# Nanobody variants against the TonB C-terminal domain-containing protein of *Marinobacter similis*

Target: MASKAQQQSTGRASQERAGGTRGDAKSYFAKLMAWLHQHKDYPPELKKEKVQGVVVIKFSINQRGEVISASIKTGSGHASLDQAALDMLERANPVPPIPEAMARERLTLAIPVEYSLITR

Starting nanobody: QVQLQESGGGLVQAGGSLRLSCAASGYTPGRYSMGWYRQAPGKEREFVAAISRGGFTFYADSVKGRFTISRDNAKNTVYLQMNSLKPEDTAVYYCAAAESRRKYKLYWGQGTQVTVSS

Computed backbone of the complex, before any changes:
Amino acid sequence: MASKAQQQSTGRASQERAGGTRGDAKSYFAKLMAWLHQHKDYPPELKKEKVQGVVVIKFSINQRGEVISASIKTGSGHASLDQAALDMLERANPVPPIPEAMARERLTLAIPVEYSLITR
Amino acid sequence: QVQLQESGGGLVQAGGSLRLSCAASGYTPGRYSMGWYRQAPGKEREFVAAISRGGFTFYADSVKGRFTISRDNAKNTVYLQMNSLKPEDTAVYYCAAAESRRKYKLYWGQGTQVTVSS
């Protein structure tokens, strides 16, 4: 499942947005994805047991980057991976603040968290 | 050794409310994330709600807005207030405890039955 964050970028804004709000949204979403990636980890015990799956988490943040609500939109079929994804989000909280230039008080995102083994 | 005991299940009419409790022992207060999972007959156990050591809450989409998880660290007890119950909420509800420090071993209670009649 693709990240929703990348769908909000726009390149329109020469006169209207010299370094402005629309460029800020794309920059913020990239920053947010990098931040979440830093906190994603495949638990060694689960990797050893070859537990794999995708957890789709849905969460909302306020302007300060605090997670104000979160849910599992689609579970992985494994409670341990579901918990690992929620723990990842908790460790990442607060996420980077929403830039004032975006003029948003909150954002809601759905992010697939994939746990898959490396095949070589 | 963490031990968990659920209570508060029962039979309730659709639209009604129940409050589940999970008493925890054998762990340091505030060290674990706590949560609720449920399993309906013939289905996999699914996530319902969780509360972190710091009080941050998570919900399954299917229960968001109807269920509320809370925690009393002094009593080592977590609660699940279930409002606007639907027949689809019928399941055995399990309390779970997890350390959040890269160990994802879950400790489970024995379960409490919730049955929502139409």
């Amino acid at each position: 499942m693709a990240s929703k964050a990348q769908q909000q970028s726009t390149g329109r804004a020469s006169q209207e947005r010299a370094g402005g709000t629309r460029g800020d949204a794309k920059s913020y979403f990239a920053k947010l994805m990098a931040w979440l990636h830093q906190h994603k980890d495949y638990p060694p015990e689960l990797k050893k047991e070859k537990v794999q799956g995708v957890v789709v988490i849905k969460f909302s943040i306020n302007q300060r980057g605090e997670v104000i609500s979160a849910s599992i939109k689609t579970g992985s079929g494994h409670a341990s991976l579901d918990q690992a994804a929620l723990d990842m989000l908790e460790r990442a909280n607060p996420v980077p603040p929403i830039p004032e230039a975006m003029a948003r008080e909150r954002l809601t995102l759905a992010i697939p968290v994939e746990y898959s083994l490396i095949t070589r | 050794q963490v031990q968990l005991q659920e209570s508060g299940g029962g039979l309730v009419q659709a639209g009604g409310s129940l409050r589940l409790s999970c008493a925890a022992s054998g762990y340091t207060p505030g060290r674990y994330s706590m949560g609720w999972y449920r399993q309906a007959p013939g289905k996999e156990r699914e996530f319902v709600a969780a509360i972190s050591r710091g009080g941050f809450t998570f919900y399954a989409d299917s229960v968001k807005g109807r269920f509320t998880i809370s925690r009393d660290n002094a009593k080592n007890t977590v609660y699940l207030q279930m409002n606007s119950l639907k027949p689809e909420d019928t399941a055995v509800y399990y309390c779970a405890a997890a350390e959040s420090r890269r160990k994802y071993k879950l400790y489970w209670g024995q379960g409490t039955q919730v049955t929502v009649s139409s």

Every structure and every effect on binding below was computed by a structure prediction model; no binding was measured.

## 1. Positions 33, 56 and 106

The first variant combined S to V at position 33 (CDR1, counting straight along the chain), F to R at position 56 (CDR2) and L to P at position 106 (CDR3). In the starting design, S33 only grazed target Q83, F56 lay against target V67 and A70, and L106 covered target A79 and Q83.

The predicted effect of the three changes on binding was strongly detrimental, and the starting design remained the incumbent. The model settled on no reliable placement, so no new contacts could be read. One likely factor was the charged arginine replacing an aromatic ring beside nonpolar V67 and A70, though the changes were not separated.

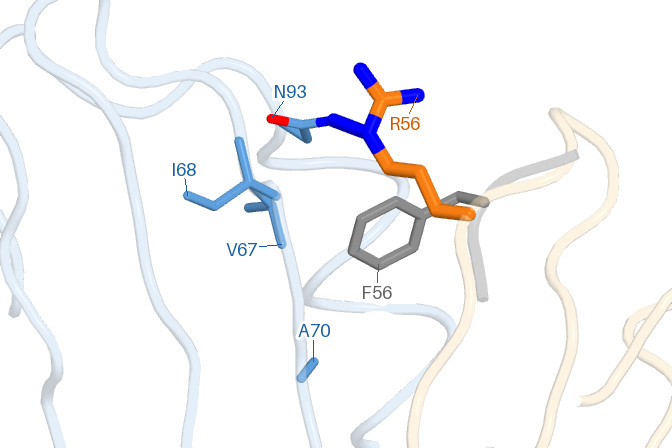
F to R at position 56, with the old side chain in gray, the new one in orange and target residues V67, I68, A70 and N93 in blue. Here and below, any dashes link polar atoms that lie close in one sampled model; some don't hold up in repeat predictions, and the text doesn't count them.

## 2. Positions 56, 102 and 104

This variant carried F to V at position 56, R to V at position 102 and Y to A at position 104, the last two in CDR3. F56 sat on target V67 and A70, and R102 brushed target P43. Y104 nestled among target P43, A84 and D87 and hydrogen-bonded to target R91.

Following these changes, the target was predicted to be bound far worse than by the incumbent, which stayed in place. The pose was again unreliable. Alanine is too small to replace tyrosine's broad contact and has no hydroxyl, a plausible part of the loss, but the other two changes could have contributed.

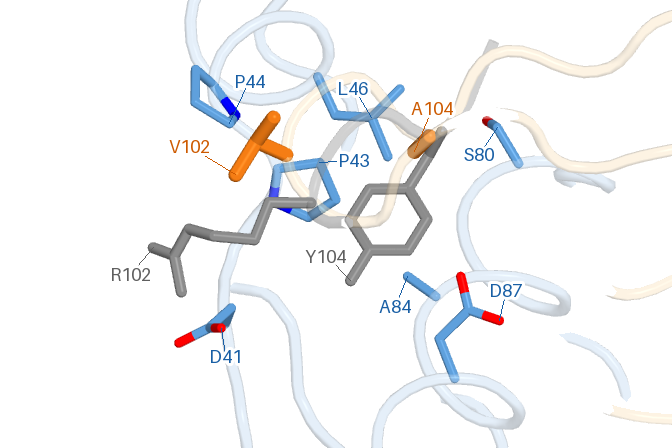
Y to A at position 104 and R to V at position 102, with target residues D41, P43, P44, L46, S80, A84 and D87.

## 3. Positions 33 and 106

Two changes were paired here: S to Y at position 33 and L to Y at position 106. S33 had its marginal contact with target Q83, while L106 rested on target A79 and Q83.

The variant was annotated as strongly affinity-lowering by the model, and the incumbent was kept. No dependable contacts came with the prediction. Both changes added a bulky ring, and crowding is a reasonable inference, although the result does not show at which position.

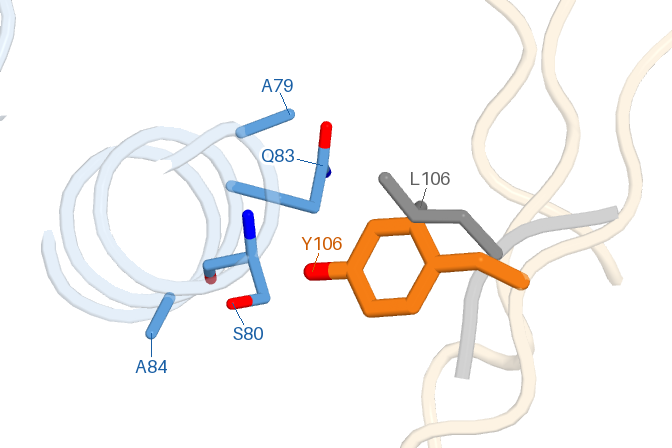
L to Y at position 106, laid onto the earlier design's pose, with target residues A79, S80, Q83 and A84.

## 4. Positions 33, 100 and 102

The next variant had S to T at position 33, S to K at position 100 (CDR3) and R to L at position 102. All three original residues made only marginal contacts: S33 with target Q83, S100 with target D87 and R102 with target P43.

With these changes, binding was predicted to be comparable, and the incumbent was retained. T33 still grazed Q83, while K100 and L102 held no lasting contact with the target. Little had been touching at these positions, so there was probably little to lose.

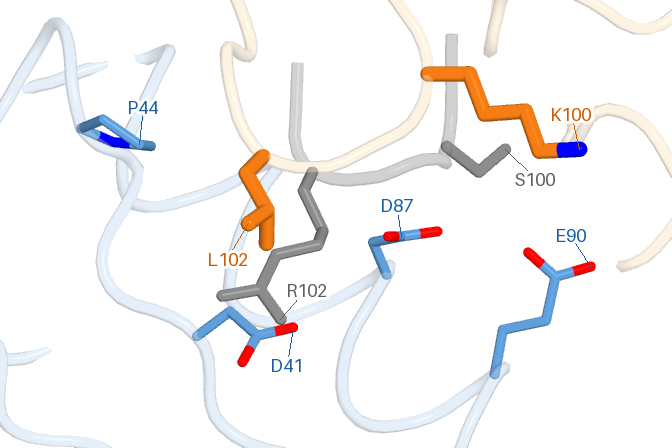
S to K at position 100 and R to L at position 102, with target residues D41, P44, D87 and E90.

## 5. Position 57

A single change was made in CDR2, T to D at position 57. T57 lay at the margin of the interface, just reaching target A70.

With D57, the binder was predicted to grip the target about the same, so the incumbent did not change. D57 reached A70 as lightly as threonine had. Elsewhere, the backbone of G54 gained a hydrogen bond to target E90, while Y104 lost its hydrogen bond to target R91. The slight contact at position 57 probably explains the small effect.

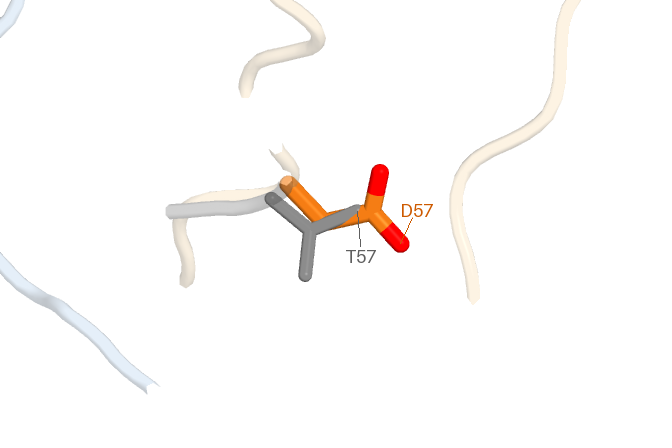
T to D at position 57, where no target residue is close enough to be drawn.

## 6. Positions 52, 53 and 56

Three CDR2 changes came together: S to Y at position 52, R to Y at position 53 and F to V at position 56. S52 both touched and hydrogen-bonded to target E90, R53 approached the same glutamate loosely, and F56 covered target V67 and A70.

The predicted effect on binding was detrimental, and the incumbent stood. The model gave no trustworthy pose. Valine offers less surface than phenylalanine to V67 and A70, which may have mattered, but the two new tyrosines cannot be excluded.

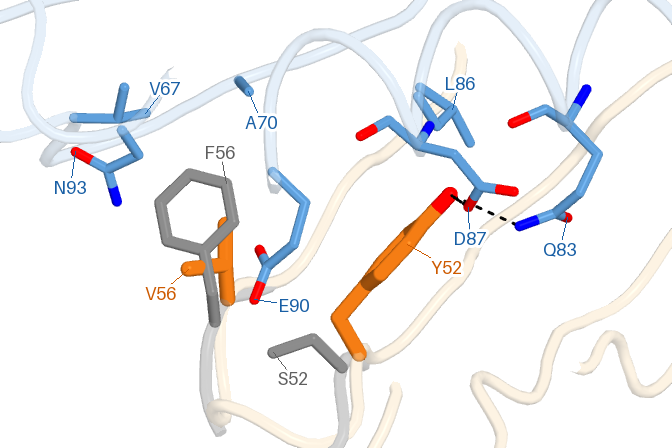
S to Y at position 52 and F to V at position 56, with target residues V67, A70, Q83, L86, D87, E90 and N93.

## 7. Position 54

Only one residue was altered, G to F at position 54 in CDR2. G54 had a slight contact with target E90.

Following this change, the target was predicted to be bound worse than by the incumbent, which was kept. The contacts of F54 could not be read with confidence. A large nonpolar ring is a poor chemical partner for a charged glutamate, which may account for the loss.

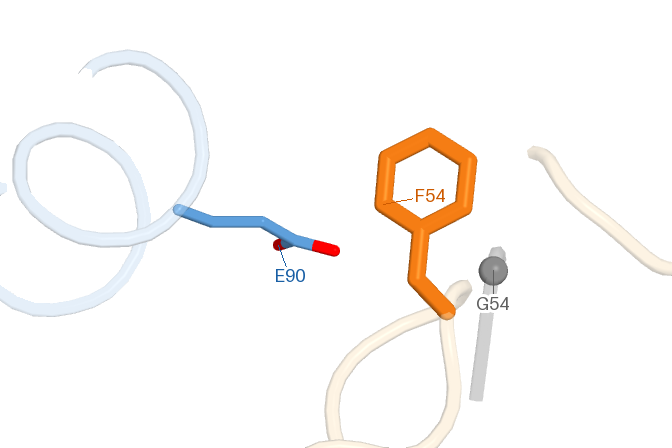
G to F at position 54, with target residue E90.

## 8. Positions 52, 56 and 104

This variant joined S to Y at position 52, F to H at position 56 and Y to I at position 104. S52 hydrogen-bonded to target E90, F56 lay on target V67 and A70, and Y104 contacted target P43, A84 and D87 while hydrogen-bonding to target R91.

It was annotated as strongly affinity-lowering by the model, leaving the incumbent unchanged. No firm pose emerged. Isoleucine cannot replace the hydrogen bond of Y104, a likely contributor, but the three changes were not tested apart.

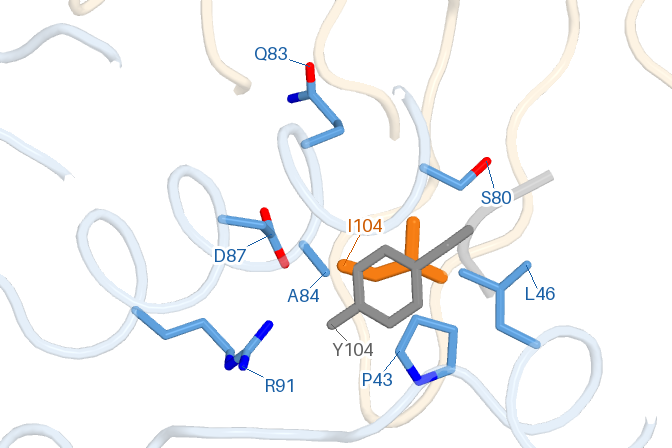
Y to I at position 104, with target residues P43, L46, S80, Q83, A84, D87 and R91.

## 9. Position 52

S to L at position 52 was made alone. The serine hydrogen-bonded to target E90 and rested against it.

With this change, binding was predicted to be better, and the S52L variant became the incumbent. L52 gave up the hydrogen bond but now contacted target L86 as well as E90. G54 gained a backbone hydrogen bond to E90, F56 reached E90, and F58 reached target S71. Added nonpolar contact with L86 is the likeliest reason.

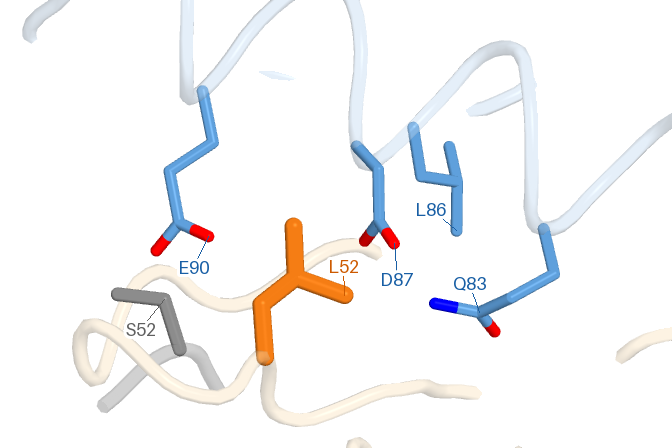
S to L at position 52, with target residues Q83, L86, D87 and E90.

## 10. Position 58

The new incumbent received one change, F to L at position 58 in CDR2. F58 was in contact with target A70, S71, L86 and L89.

With L58, the binder was predicted to grip the target far worse, and the incumbent was retained. Leucine kept A70 and L86 but lost S71 and L89. Since this was the only change, the predicted loss belongs to it; the smaller, non-aromatic side chain probably covered too little of the patch.

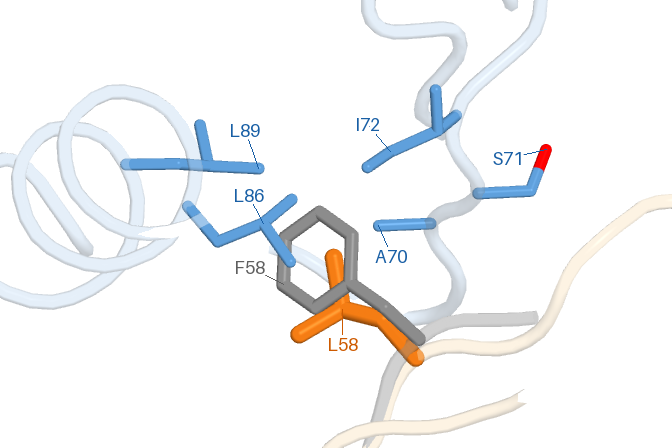
F to L at position 58, with target residues A70, S71, I72, L86 and L89.

## 11. Positions 53, 57 and 100

Here R to P at position 53, T to I at position 57 and S to R at position 100 were combined. R53 and T57 made only light contacts, with target E90 and A70 respectively, and S100 had no lasting contact.

The predicted effect on binding was favorable, and this variant became the incumbent. P53 and I57 touched the target as lightly as before, while R100 formed salt bridges with target D87 and E90. F56 exchanged A70 for target N93, and D61 gained a salt bridge with target K58. The opposite charges around R100 offer a likely explanation, but not an isolated one.

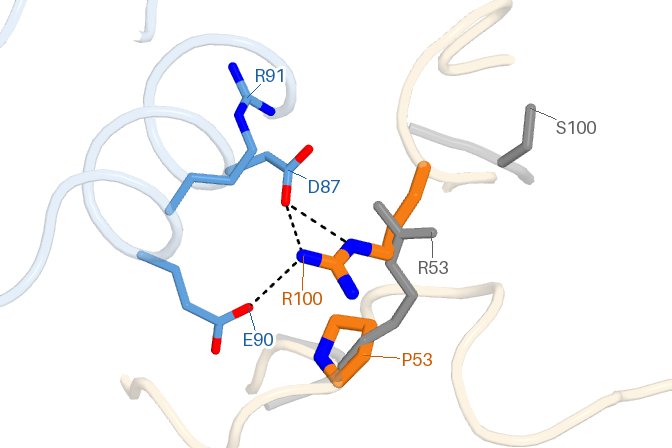
S to R at position 100 and R to P at position 53, with target residues D87, E90 and R91.

## 12. Positions 58, 101 and 103

This variant contained F to Q at position 58, R to H at position 101 and K to G at position 103, the latter two in CDR3. F58 covered target A70, S71, L86 and L89. R101 sat near the like-charged target R91, and K103 lay against target E45.

Following these changes, the target was predicted to be bound far worse than by the incumbent, which was kept. Q58 touched S71, I72 and L86, H101 held no lasting contact, and G103 made only light ones. Y37 lost its hydrogen bond to target Q83, F47 left L86, and D61 lost its salt bridge with K58. A polar side chain in place of F58 probably suited the nonpolar patch poorly.

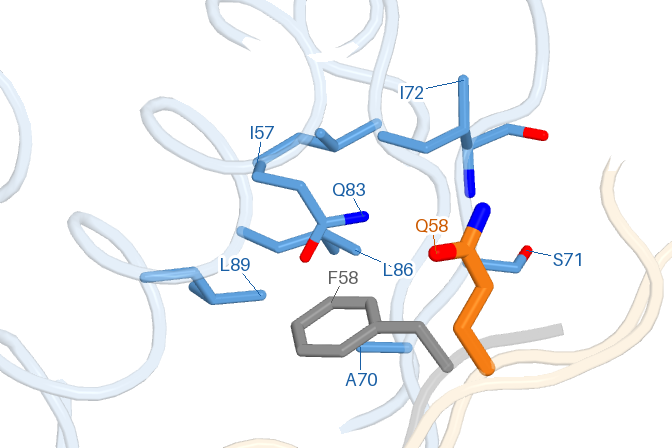
F to Q at position 58, with target residues I57, A70, S71, I72, Q83, L86 and L89.

## 13. Positions 50, 55 and 101

A to S at position 50 and G to Y at position 55, both in CDR2, were joined by R to L at position 101. A50 skimmed target Q83 and L86, the backbone of G55 hydrogen-bonded to target E90, and R101 remained near target R91.

The model annotated the variant as affinity-lowering, and the incumbent stayed. S50 behaved like alanine, Y55 only grazed E90, and L101 held no steady contact. The backbone hydrogen bonds from positions 55 and 56 to E90 were both lost, a plausible cause, perhaps because tyrosine's bulk disturbed the loop.

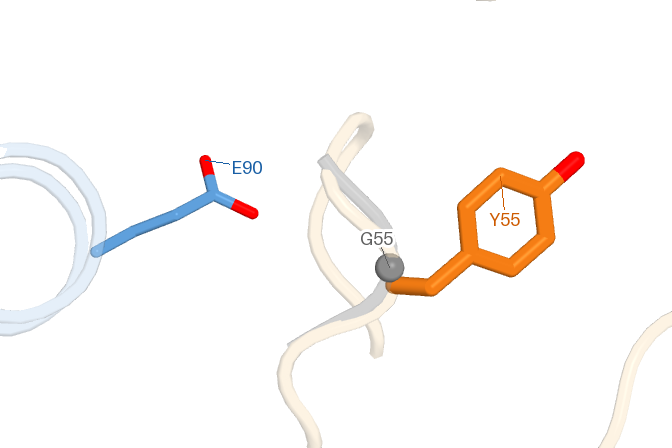
G to Y at position 55, with target residue E90.

## 14. Positions 56 and 103

Two changes were tested together, F to L at position 56 and K to G at position 103. F56 contacted target V67, L89, E90 and N93, and its backbone hydrogen-bonded to E90. K103 lay against target E45.

With both changes, binding was predicted to be better, and this variant became the incumbent. L56 kept every listed contact except N93, including the backbone hydrogen bond. G103 had only faint contacts. D61 lost its salt bridge with K58, and R101 no longer sat near R91. The contacts do not clearly explain the gain or divide it between the changes.

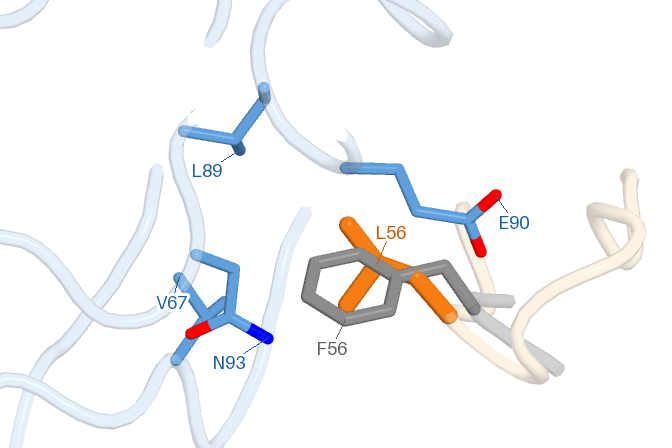
F to L at position 56, with target residues V67, L89, E90 and N93.

## 15. Positions 33, 56 and 104

This variant brought S to G at position 33, L to F at position 56 and Y to G at position 104. S33 grazed target Q83, and L56 held target V67, L89 and E90. Y104 contacted target P43, S80, Q83, A84 and D87, with hydrogen bonds to D87 and, through its backbone, to S80.

With these changes, the binder was predicted to grip the target far worse, so the incumbent was kept. G33 and G104 held no lasting contact, and F56 touched V67 and N93. R102 gained a salt bridge with target D41, but R100 lost its own with D87. Removal of the Y104 side chain was probably a major part of the loss, as phenylalanine at position 56 had served in earlier incumbents.

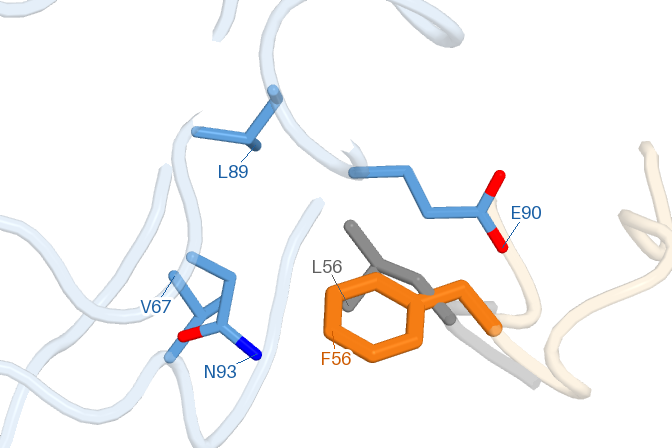
L to F at position 56, with target residues V67, L89, E90 and N93.

## 16. Positions 52, 54 and 106

The variant combined L to A at position 52, G to R at position 54 and L to V at position 106. L52 lay on target L86 and E90, the backbone of G54 hydrogen-bonded to E90, and L106 covered target A79 and S80.

The predicted effect on binding was favorable, and the variant replaced the incumbent. A52 kept only E90. R54 retained the backbone hydrogen bond and added side-chain contact with E90, while V106 preserved both of its predecessor's contacts. S33 now hydrogen-bonded to Q83, Y37 to target D82, and R100 exchanged its salt bridge with D87 for one with D41. Arginine's charge suits E90, a likely help, though the three changes were not separated.

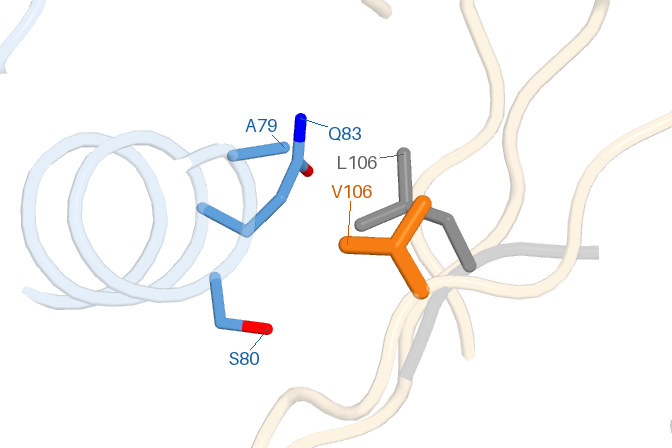
L to V at position 106, with target residues A79, S80 and Q83.

## The final design

The last incumbent was the best design overall, predicted to bind far better than the start. Its changes were S52A, R53P, G54R, F56L, T57I, S100R, K103G and L106V.

Final nanobody: QVQLQESGGGLVQAGGSLRLSCAASGYTPGRYSMGWYRQAPGKEREFVAAIAPRGLIFYADSVKGRFTISRDNAKNTVYLQMNSLKPEDTAVYYCAAAERRRGYKVYWGQGTQVTVSS

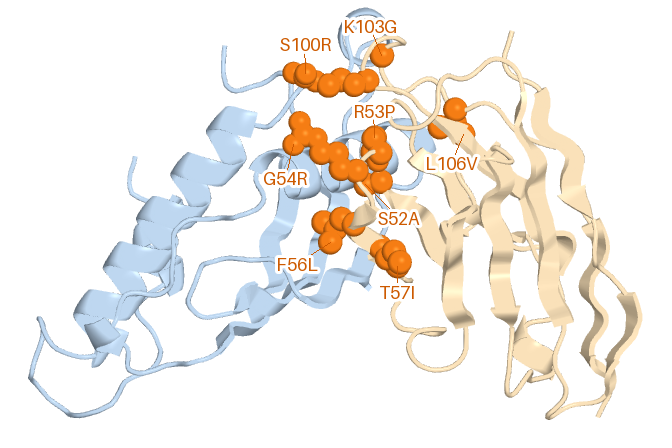
The whole final complex, with the target in pale blue, the binder in pale orange and side chains that differ from the start as orange spheres.

## What this target wants from a binder

The predictions favor a nonpolar CDR2 surface over target A70, L86 and L89. Phenylalanine at position 58 is the clearest requirement: leucine alone was far worse, and glutamine was far worse in company. Position 56 accepted phenylalanine or leucine; arginine, valine and histidine appeared only in losing combinations.

Around target E90, leucine at position 52 helped on its own, and alanine worked in a favorable combination, whereas tyrosine appeared only in losing ones. At position 54, phenylalanine alone was worse, while arginine fitted within a favorable set. Glycine at position 55 is worth keeping for its backbone hydrogen bond, though its replacement was never isolated.

In CDR3, tyrosine at position 104 appears important: alanine, isoleucine and glycine all accompanied large predicted losses, each alongside other changes. Position 106 suits leucine or valine over target A79; proline and tyrosine are best avoided, with the same caution. Arginine at position 100 can meet the target's acidic D41, D87 or E90, but its separate contribution is unknown.

Y37, Y59 and W108 also contact the target in the final model. They were never varied, so keeping them is prudent rather than proven.